User: The target is the ribonuclease P protein component from a Legionellales bacterium.

Target sequence: MTASYLREGFRFYNRLQRPTEFAAVFASNNKSSDEVFLFLARKNGTDIARLGVTVPKRHITKAVDRNRAKRIIRESFRLQKKKLKGMDVVVLVKKEINKNKSKYADALNRHWEKVTE

Starting antibody Fv, numbered sequentially along each chain: VH: DVQLQESGPSLVKPSQTLSLTCSVTGDSNDYAPWSWIRKFPGNRLEYMGFVLVDDILGYNPSLKSRISITRDTSKNQYYLDLNSVTTEDTATYYCANNAPAYWGQGTLVTVSA VL: DIVLTQSPATLSVTPGNSVSLSCRASQSVLDQLHWYQQKSHESPRLLIKYVSELASGIPSRFSGSGSGTDFTLSINSVETEDFGMYFCQQSYGDFGTFGGGTKLEIK

Predicted starting complex, target first:
């Protein structure tokens, strides 16, 4: 395992954890949405990127599927962390996600780009 | 369009629990915070707390463990319970959605013996 | 515990004149500052979000400016329908807090 791999990781300080942190981002007017994803973002006044992922049970009922959706989004975020410096981003999953994660790569990248403009 | 309407008692005795319901109609944004805010006599606004779509809850620390916000998504309703009220809790109570961009009409609750 | 201080508490104005309302934050809130109007017997109404962005349906005579800790709501050529309370609110901190309000009344 190289130092480069570790720097690309998803660490605890890259996570939104407190409910108020989520609420602040959900209040943001900086958003990008499609049928599957809602992205919301706000500036956080620091030089790190943070991510919150929410997958409502009414949208994806099975826990294994919710966890898979979270992993797909976190992996995409991990690769975009430099672009996202200084941003708090929440990703909400609006419907079931296909198991083939490569299907969503372009959509996720478009959303990351949109909220960093 | 979204419409929010508060309902519940207008008069509550000290030490009782204040219980209010927010009924939502129209194209609601389930993803934004569903909040309770109150306006005291003298026009001071206080953000009481919120619930998010994934049942993430946040309560104003000044209300400590007296407050409970819950929801029933099948009825499109949000609830406020405020325990052990005093006359200092006399206020107009609003439910609101988003940051908040949408507000209910407000309901005056008087706490009096 | 971000405190927002609004001034003046009351502002008397003749319709047609322009006014500015001040909101000062106890610490930087970046651009996370919003303005609401509340007329008598009505609910608050969002006027301006993120310092200067007019909410949908808000007349262009309303404008906002400022950054960090000092913010201003301006109303060009006040109309009779504009009288009421104006509140600033920040969404940067853990809870959104409100200023104490400015009452805009007819002179």
């Amino acid at each position: 395992m190289t130092a480069s791999y570790l720097r690309e990781g998803f660490r605890f300080y890259n996570r939104l954890q407190r409910p108020t942190e989520f609420a602040a981002v959900f209040a943001s007017n900086n958003k990008s949405s499609d049928e599957v994803f809602l992205f919301l973002a706000r500036k956080n006044g620091t030089d790190i990127a943070r991510l919150g992922v929410t997958v409502p049970k009414r949208h994806i009922t099975k826990a294994v599927d919710r966890n898979r959706a979270k992993r797909i989004i976190r992996e995409s975020f991990r690769l975009q962390k430099k672009k996202l410096k200084g941003m708090d981003v929440v990703v909400l999953v609006k419907k079931e996600i296909n198991k083939n994660k490569s299907k969503y790569a372009d959509a996720l990248n478009r959303h990351w780009e949109k909220v960093t403009e | 369009d979204v419409q929010l309407q508060e309902s519940g008692p207008s008069l509550v005795k000290p030490s009782q629990t204040l219980s209010l319901t927010c009924s939502v109609t129209g194209d609601s944004n389930d993803y934004a915070p569903w909040s309770w805010i109150r306006k005291f006599p003298g026009n001071r606004l206080e953000y009481m707390g919120f619930v998010l779509v994934d049942d993430i809850l946040g309560y104003n620390p000044s209300l400590k463990s007296r407050i409970s916000i819950t929801r029933d998504t099948s009825k499109n309703q949000y609830y406020l319970d405020l325990n052990s009220v005093t006359t200092e809790d006399t206020a107009t109570y609003y439910c609101a959605n988003n940051a908040p961009a949408y507000w209910g009409q407000g309901t005056l609750v008087t706490v009096s013996a | 515990d971000i405190v927002l201080t609004q001034s003046p508490a009351t502002l008397s104005v003749t319709p047609g004149n322009s006014v500015s309302l001040s909101c000062r934050a106890s610490q930087s809130v970046l651009d996370q500052l919003h303005w609401y109007q509340q007329k008598s017997h009505e609910s608050p109404r969002l006027l301006i979000k993120y310092v200067s962005e007019l909410a949908s349906g808000i007349p262009s005579r309303f404008s906002g400016s400022g950054s960090g800790t000092d913010f201003t709501l301006s109303i060009n050529s006040v109309e009779t329908e504009d009288f009421g309370m104006y509140f600033c609110q920040q969404s940067y901190g853990d809870f959104g807090t409100f200023g104490g309000g400015t009452k805009l009344e007819i002179k």

Reply: All structures and binding effects discussed here are predicted, not measured.

User: Would heavy Y31R disrupt binding to the target?

Reply: Yes, predicted binding is weaker, so the start remains the working design. In CDR-H1, heavy Y31 rests against target F26, L38 and L92. Arginine keeps the first two contacts, loses L92 and brings a positive charge near target K31. Poorer hydrophobic coverage and charge repulsion probably both contribute.

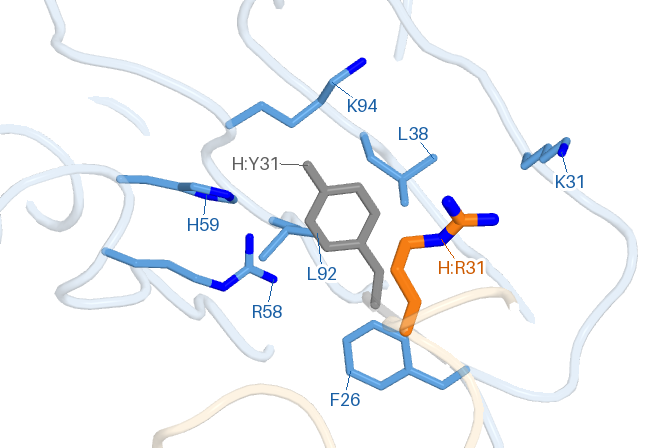
Heavy Y31R, with the old side chain gray and the new one orange, among blue target residues including F26, K31, L38 and L92. In every panel, a dashed line is a polar contact in that particular model; the text counts only contacts that most of the models share.

User: Could heavy L52I/G58V weaken the interaction?

Reply: Unlikely; it is expected to stay similar, and neither substitution is kept. In CDR-H2, isoleucine meets target F22, A23 and F26 just as leucine does, while valine turns a glancing contact with target P19 into a fuller one. Heavy D54 trades its hydrogen bond to target T54 for a salt bridge with R58, and light D94 loses its bridge to target R18. These changes may cancel out.

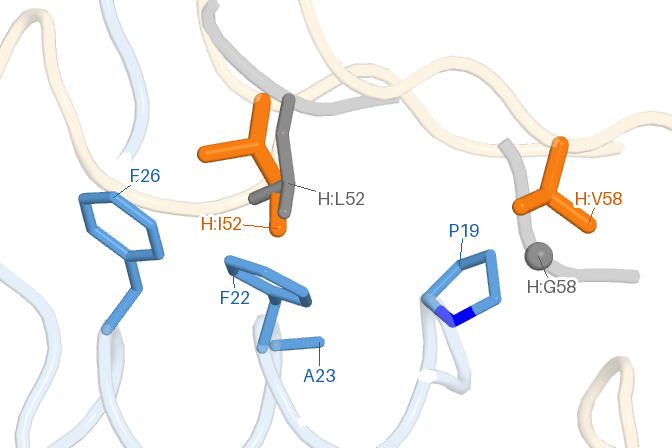
Heavy L52I/G58V beside target P19, F22, A23 and F26.

User: Would the heavy F50D/D54S variant hurt the binder's grip?

Reply: Yes, it is predicted to weaken binding greatly and is dropped. In the working design's CDR-H2, F50 covers target P19, T20 and A23, while heavy D54 contacts target T54 and P56. The variant cannot be placed reliably, so its contacts are unknown. Replacing a ring with a charge on that largely nonpolar surface is plausibly costly, but either substitution could be responsible.

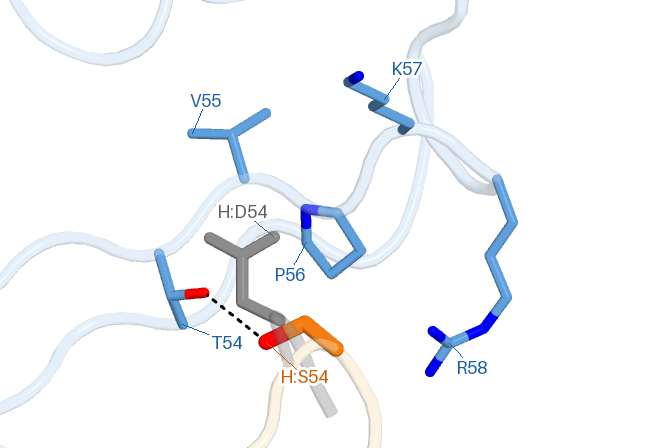
Heavy D54S beside target T54, P56 and R58.

User: How's binding affected by heavy F50Y/D54S?

Reply: Very negatively, in the prediction, so the working design stands. Again no dependable binding arrangement emerges, although tyrosine preserves the ring at heavy 50. That casts suspicion on the shared D54S, though the added hydroxyl may also fit poorly.

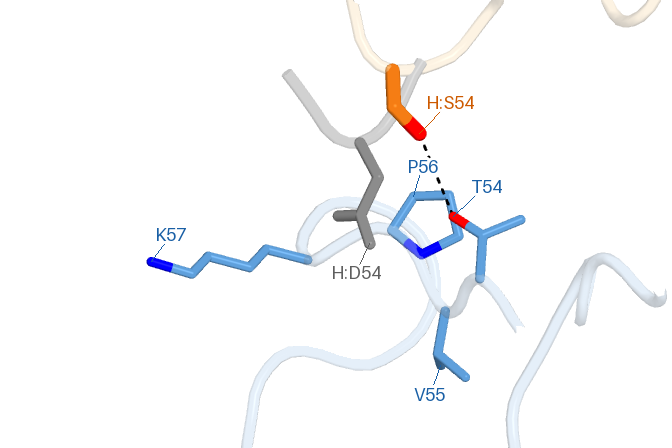
Heavy D54S beside target T54, V55, P56 and K57.

User: What is your best estimate of whether light Y92F strengthens, weakens or preserves binding?

Reply: It strengthens predicted binding and enters the working design. This CDR-L3 residue keeps its backbone hydrogen bond to target R42 and now also lies against target N44. Light Q32 gains hydrogen bonds to target R42 and the K43 backbone, while heavy D54 loses its bond to target T54. Removing the hydroxyl may let the light chain settle more snugly.

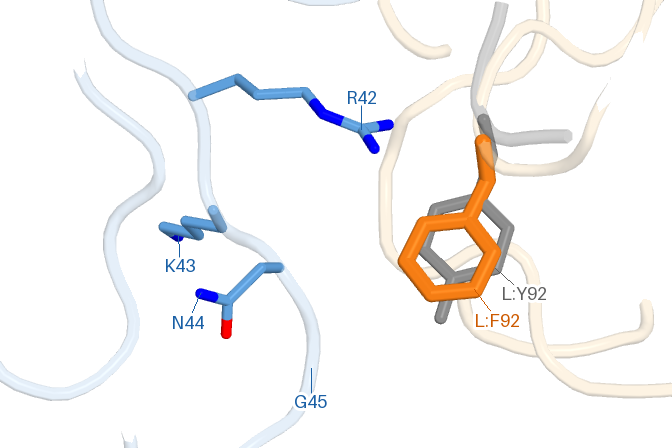
Light Y92F beside target R42, K43, N44 and G45.

User: Would heavy Y31K/light D94Y disrupt binding?

Reply: Yes, modelled binding is severely disrupted, and the pair is discarded. Lysine retains target L38 and L92 but loses F26 and H59. In CDR-L3, tyrosine still touches target R18 and T20, but without the aspartate's salt bridge and hydrogen bond. Light Q32 and E53 also lose hydrogen bonds. Both substitutions plausibly carry a cost.

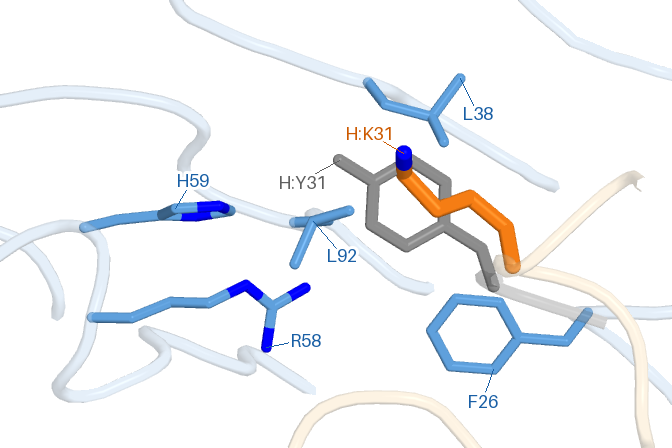
Heavy Y31K among target F26, L38, H59 and L92.

User: Could heavy D55E/L57T weaken the interaction?

Reply: Unlikely; it is expected to strengthen it, and both CDR-H2 substitutions are carried forward. Before and after, heavy 55 has no lasting target contact and heavy 57 only grazes target P19. Heavy V53 even loses its contact with target L92, so the contacts do not explain this gain.

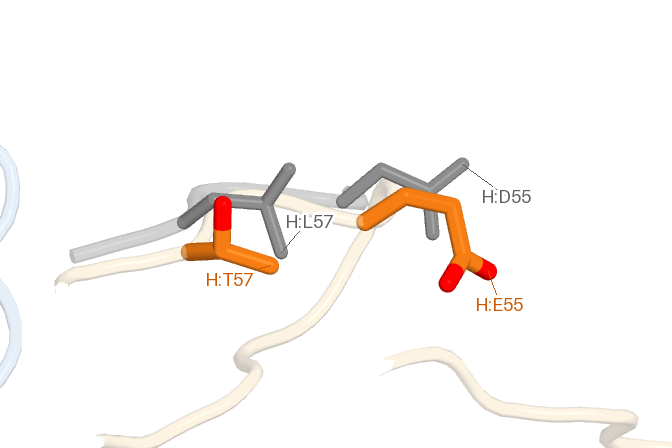
Heavy D55E/L57T, with no target residue near enough to draw.

User: Would the light Y50H/F92Q variant hurt the binder's grip?

Reply: Yes, computed binding falls sharply, so it is set aside. In CDR-L2, histidine gives up the tyrosine's contact with target N29. Glutamine at light 92 loses target N44 and the backbone hydrogen bond to R42. Light L30, D31 and Q32 also lose interactions with target K43, suggesting that one or both original rings help seat the neighboring loop.

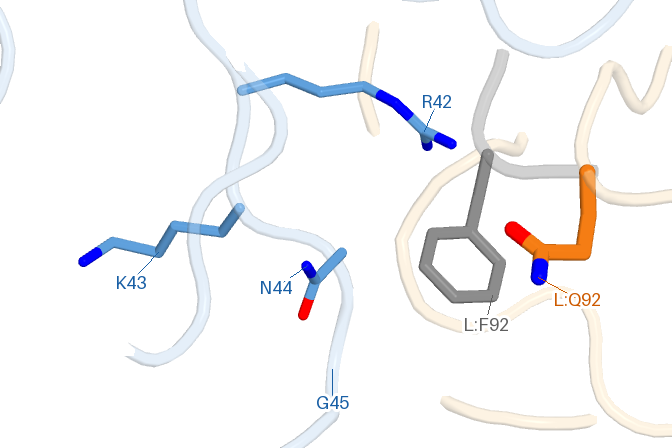
Light F92Q beside target R42, K43, N44 and G45.

User: How's binding affected by heavy L52M/light F92N?

Reply: Negatively, by a large predicted margin, and neither is kept. Methionine preserves the leucine's contacts with target F22, A23 and F26. Asparagine merely brushes target R42, losing the hydrogen bond and the N44 contact, and heavy Y31 and P33 shed some contacts too. Light F92N seems the likelier cause, though it is not tested alone.

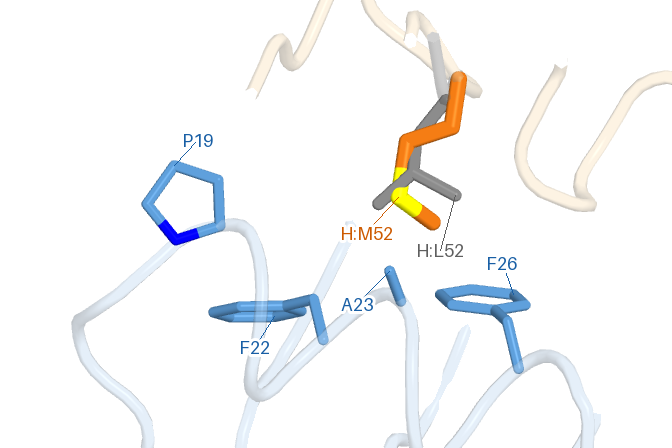
Heavy L52M beside target P19, F22, A23 and F26.

User: Would you estimate that heavy Y31W/L52F strengthens, weakens or preserves binding?

Reply: Weakens, by this prediction, leaving the working design unchanged. Tryptophan keeps target L38 and L92 and reaches K94, but loses F26 and the tyrosine's hydrogen bond to H59. Phenylalanine keeps target F22 and F26 but loses A23. The extra bulk may fit this surface less well.

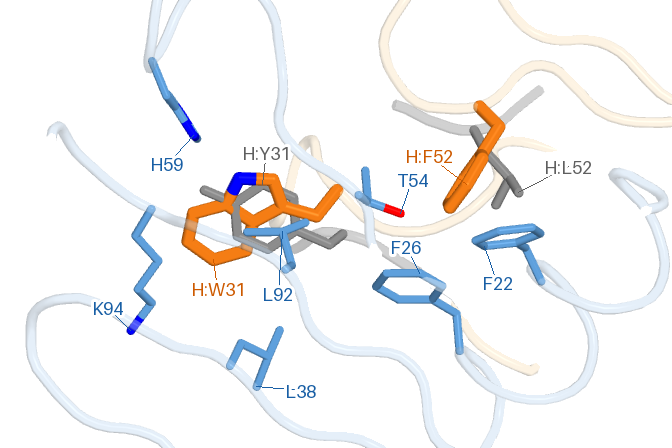
Heavy Y31W/L52F among target F22, F26, L38, H59, L92 and K94.

User: Would light F92Y/F95H disrupt binding?

Reply: Yes, predicted binding is far weaker, and the variant is dropped. The binder shifts, with the restored tyrosine making its backbone hydrogen bond to target R18 instead of R42 and leaving N44. Also in CDR-L3, histidine only skims target T20, where phenylalanine sits closely. The smaller, more polar ring may add to the cost of undoing light Y92F.

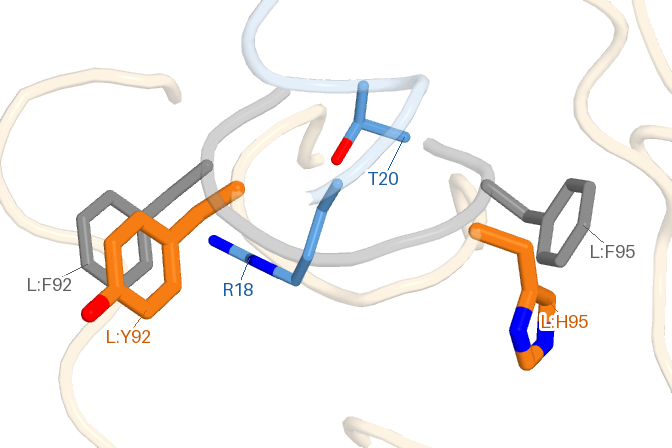
Light F92Y/F95H near target R18 and T20, with the old binder overlaid on the new pose.

User: Could heavy L52V/I56L weaken the interaction?

Reply: Yes, it is expected to weaken it, so neither is adopted. The shorter valine keeps target F26 but loses F22 and A23, while CDR-H2 position 56 switches from target P19 to F22. Reduced coverage of this helix is a plausible cause, despite a new salt bridge from heavy D54 to target R58.

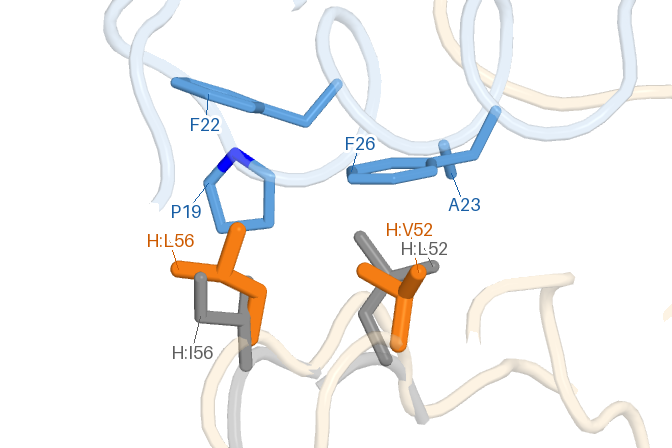
Heavy L52V/I56L beside target P19, F22, A23 and F26.

User: Would the heavy D54G variant hurt the binder's grip?

Reply: Yes, the modelled grip is much weaker, so aspartate stays. Glycine loses the contact with target P56, and farther away light L30 and Q32 lose interactions around target K43. Added loop flexibility may contribute, but both serine variants also fare badly, suggesting that the aspartate side chain itself matters.

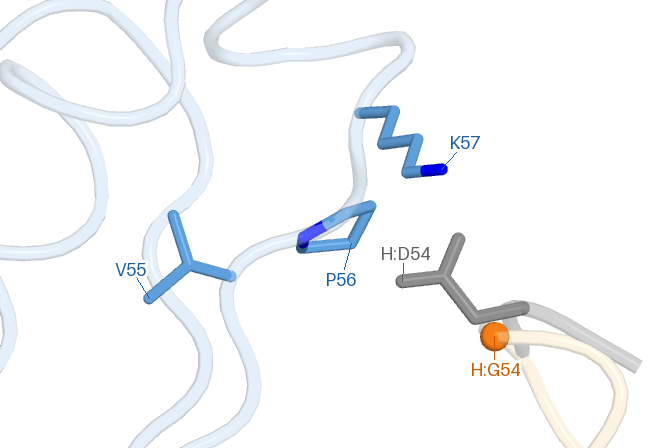
Heavy D54G beside target V55, P56 and K57.

User: How's binding affected by heavy V53I/A101E?

Reply: Positively, according to the prediction, and both join the working design. In CDR-H2, isoleucine keeps target P56 and exchanges F26 for L92. Heavy Y31 leaves target H59 and L92, gaining L40 and a hydrogen bond to K31, while heavy D54 meets target T54. Position 101 in CDR-H3 makes no persistent contact either way. The larger isoleucine may improve the local fit, but the substitutions' contributions cannot be separated.

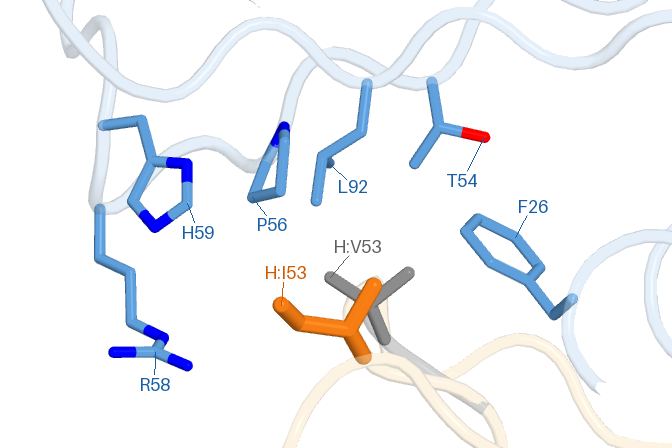
Heavy V53I among target F26, T54, P56 and L92.

User: What is your best estimate for heavy P33R: stronger, weaker or preserved binding?

Reply: Far weaker, by this computed estimate, so proline stays. In CDR-H1 it nestles against target A23, F26 and A27. Arginine still touches the latter two and hydrogen-bonds to the A23 backbone, but the binder moves. Heavy Y31 loses target F26 and L38, and heavy D30 switches its salt bridge from target R58 to K94. A long, charged side chain probably cannot fit without displacing its neighbors.

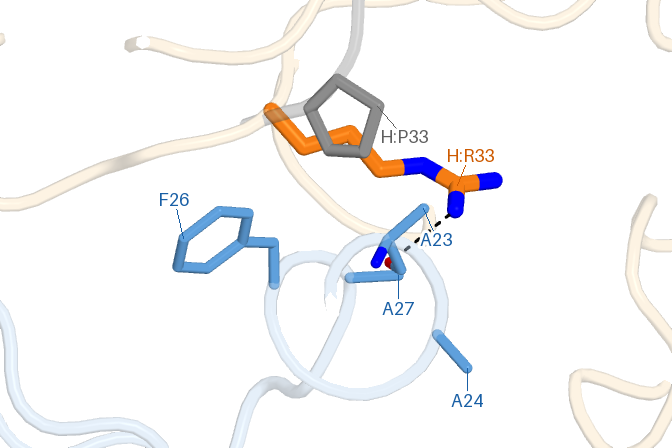
Heavy P33R beside target A23, A24, F26 and A27.

User: Which design comes out best, and what does this target want from a binder?

Reply: The best carries heavy V53I/D55E/L57T/A101E and light Y92F. It is predicted to bind far better than the start, with a confidently modelled interface.

Its sequence: VH: DVQLQESGPSLVKPSQTLSLTCSVTGDSNDYAPWSWIRKFPGNRLEYMGFVLIDEITGYNPSLKSRISITRDTSKNQYYLDLNSVTTEDTATYYCANNAPEYWGQGTLVTVSA VL: DIVLTQSPATLSVTPGNSVSLSCRASQSVLDQLHWYQQKSHESPRLLIKYVSELASGIPSRFSGSGSGTDFTLSINSVETEDFGMYFCQQSFGDFGTFGGGTKLEIK

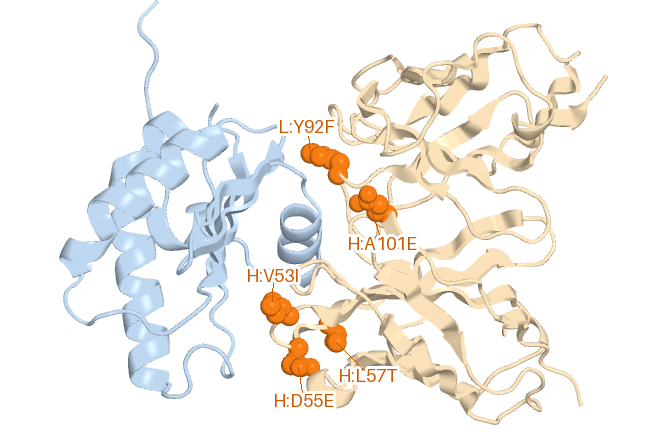
The final complex, with the target pale blue, the binder pale orange and side chains that differ from the start as orange spheres.

The predictions favor closely fitting, mostly nonpolar side chains over the target helix from P19 to A27: tyrosine at heavy 31, compact proline at 33, phenylalanine at 50, leucine or isoleucine at 52 and isoleucine at 56. Near target T54 and P56, they favor heavy I53 and D54.

On the light chain, they favor F92 at target R42 and N44, supported by hydrogen bonds from light Q32. They also favor keeping the rings of light Y50 and F95 against target N29 and T20, and acidic light D94 opposite target R18.

The clearest evidence concerns heavy 31, 33 and 54 and light 92, each changed alone; the other preferences rest on paired substitutions or modelled contacts. The predictions argue against positive charges at heavy 31 or 33, removing the aspartate at heavy 54, shrinking heavy 52 or making it aromatic, and putting polar side chains at light 92.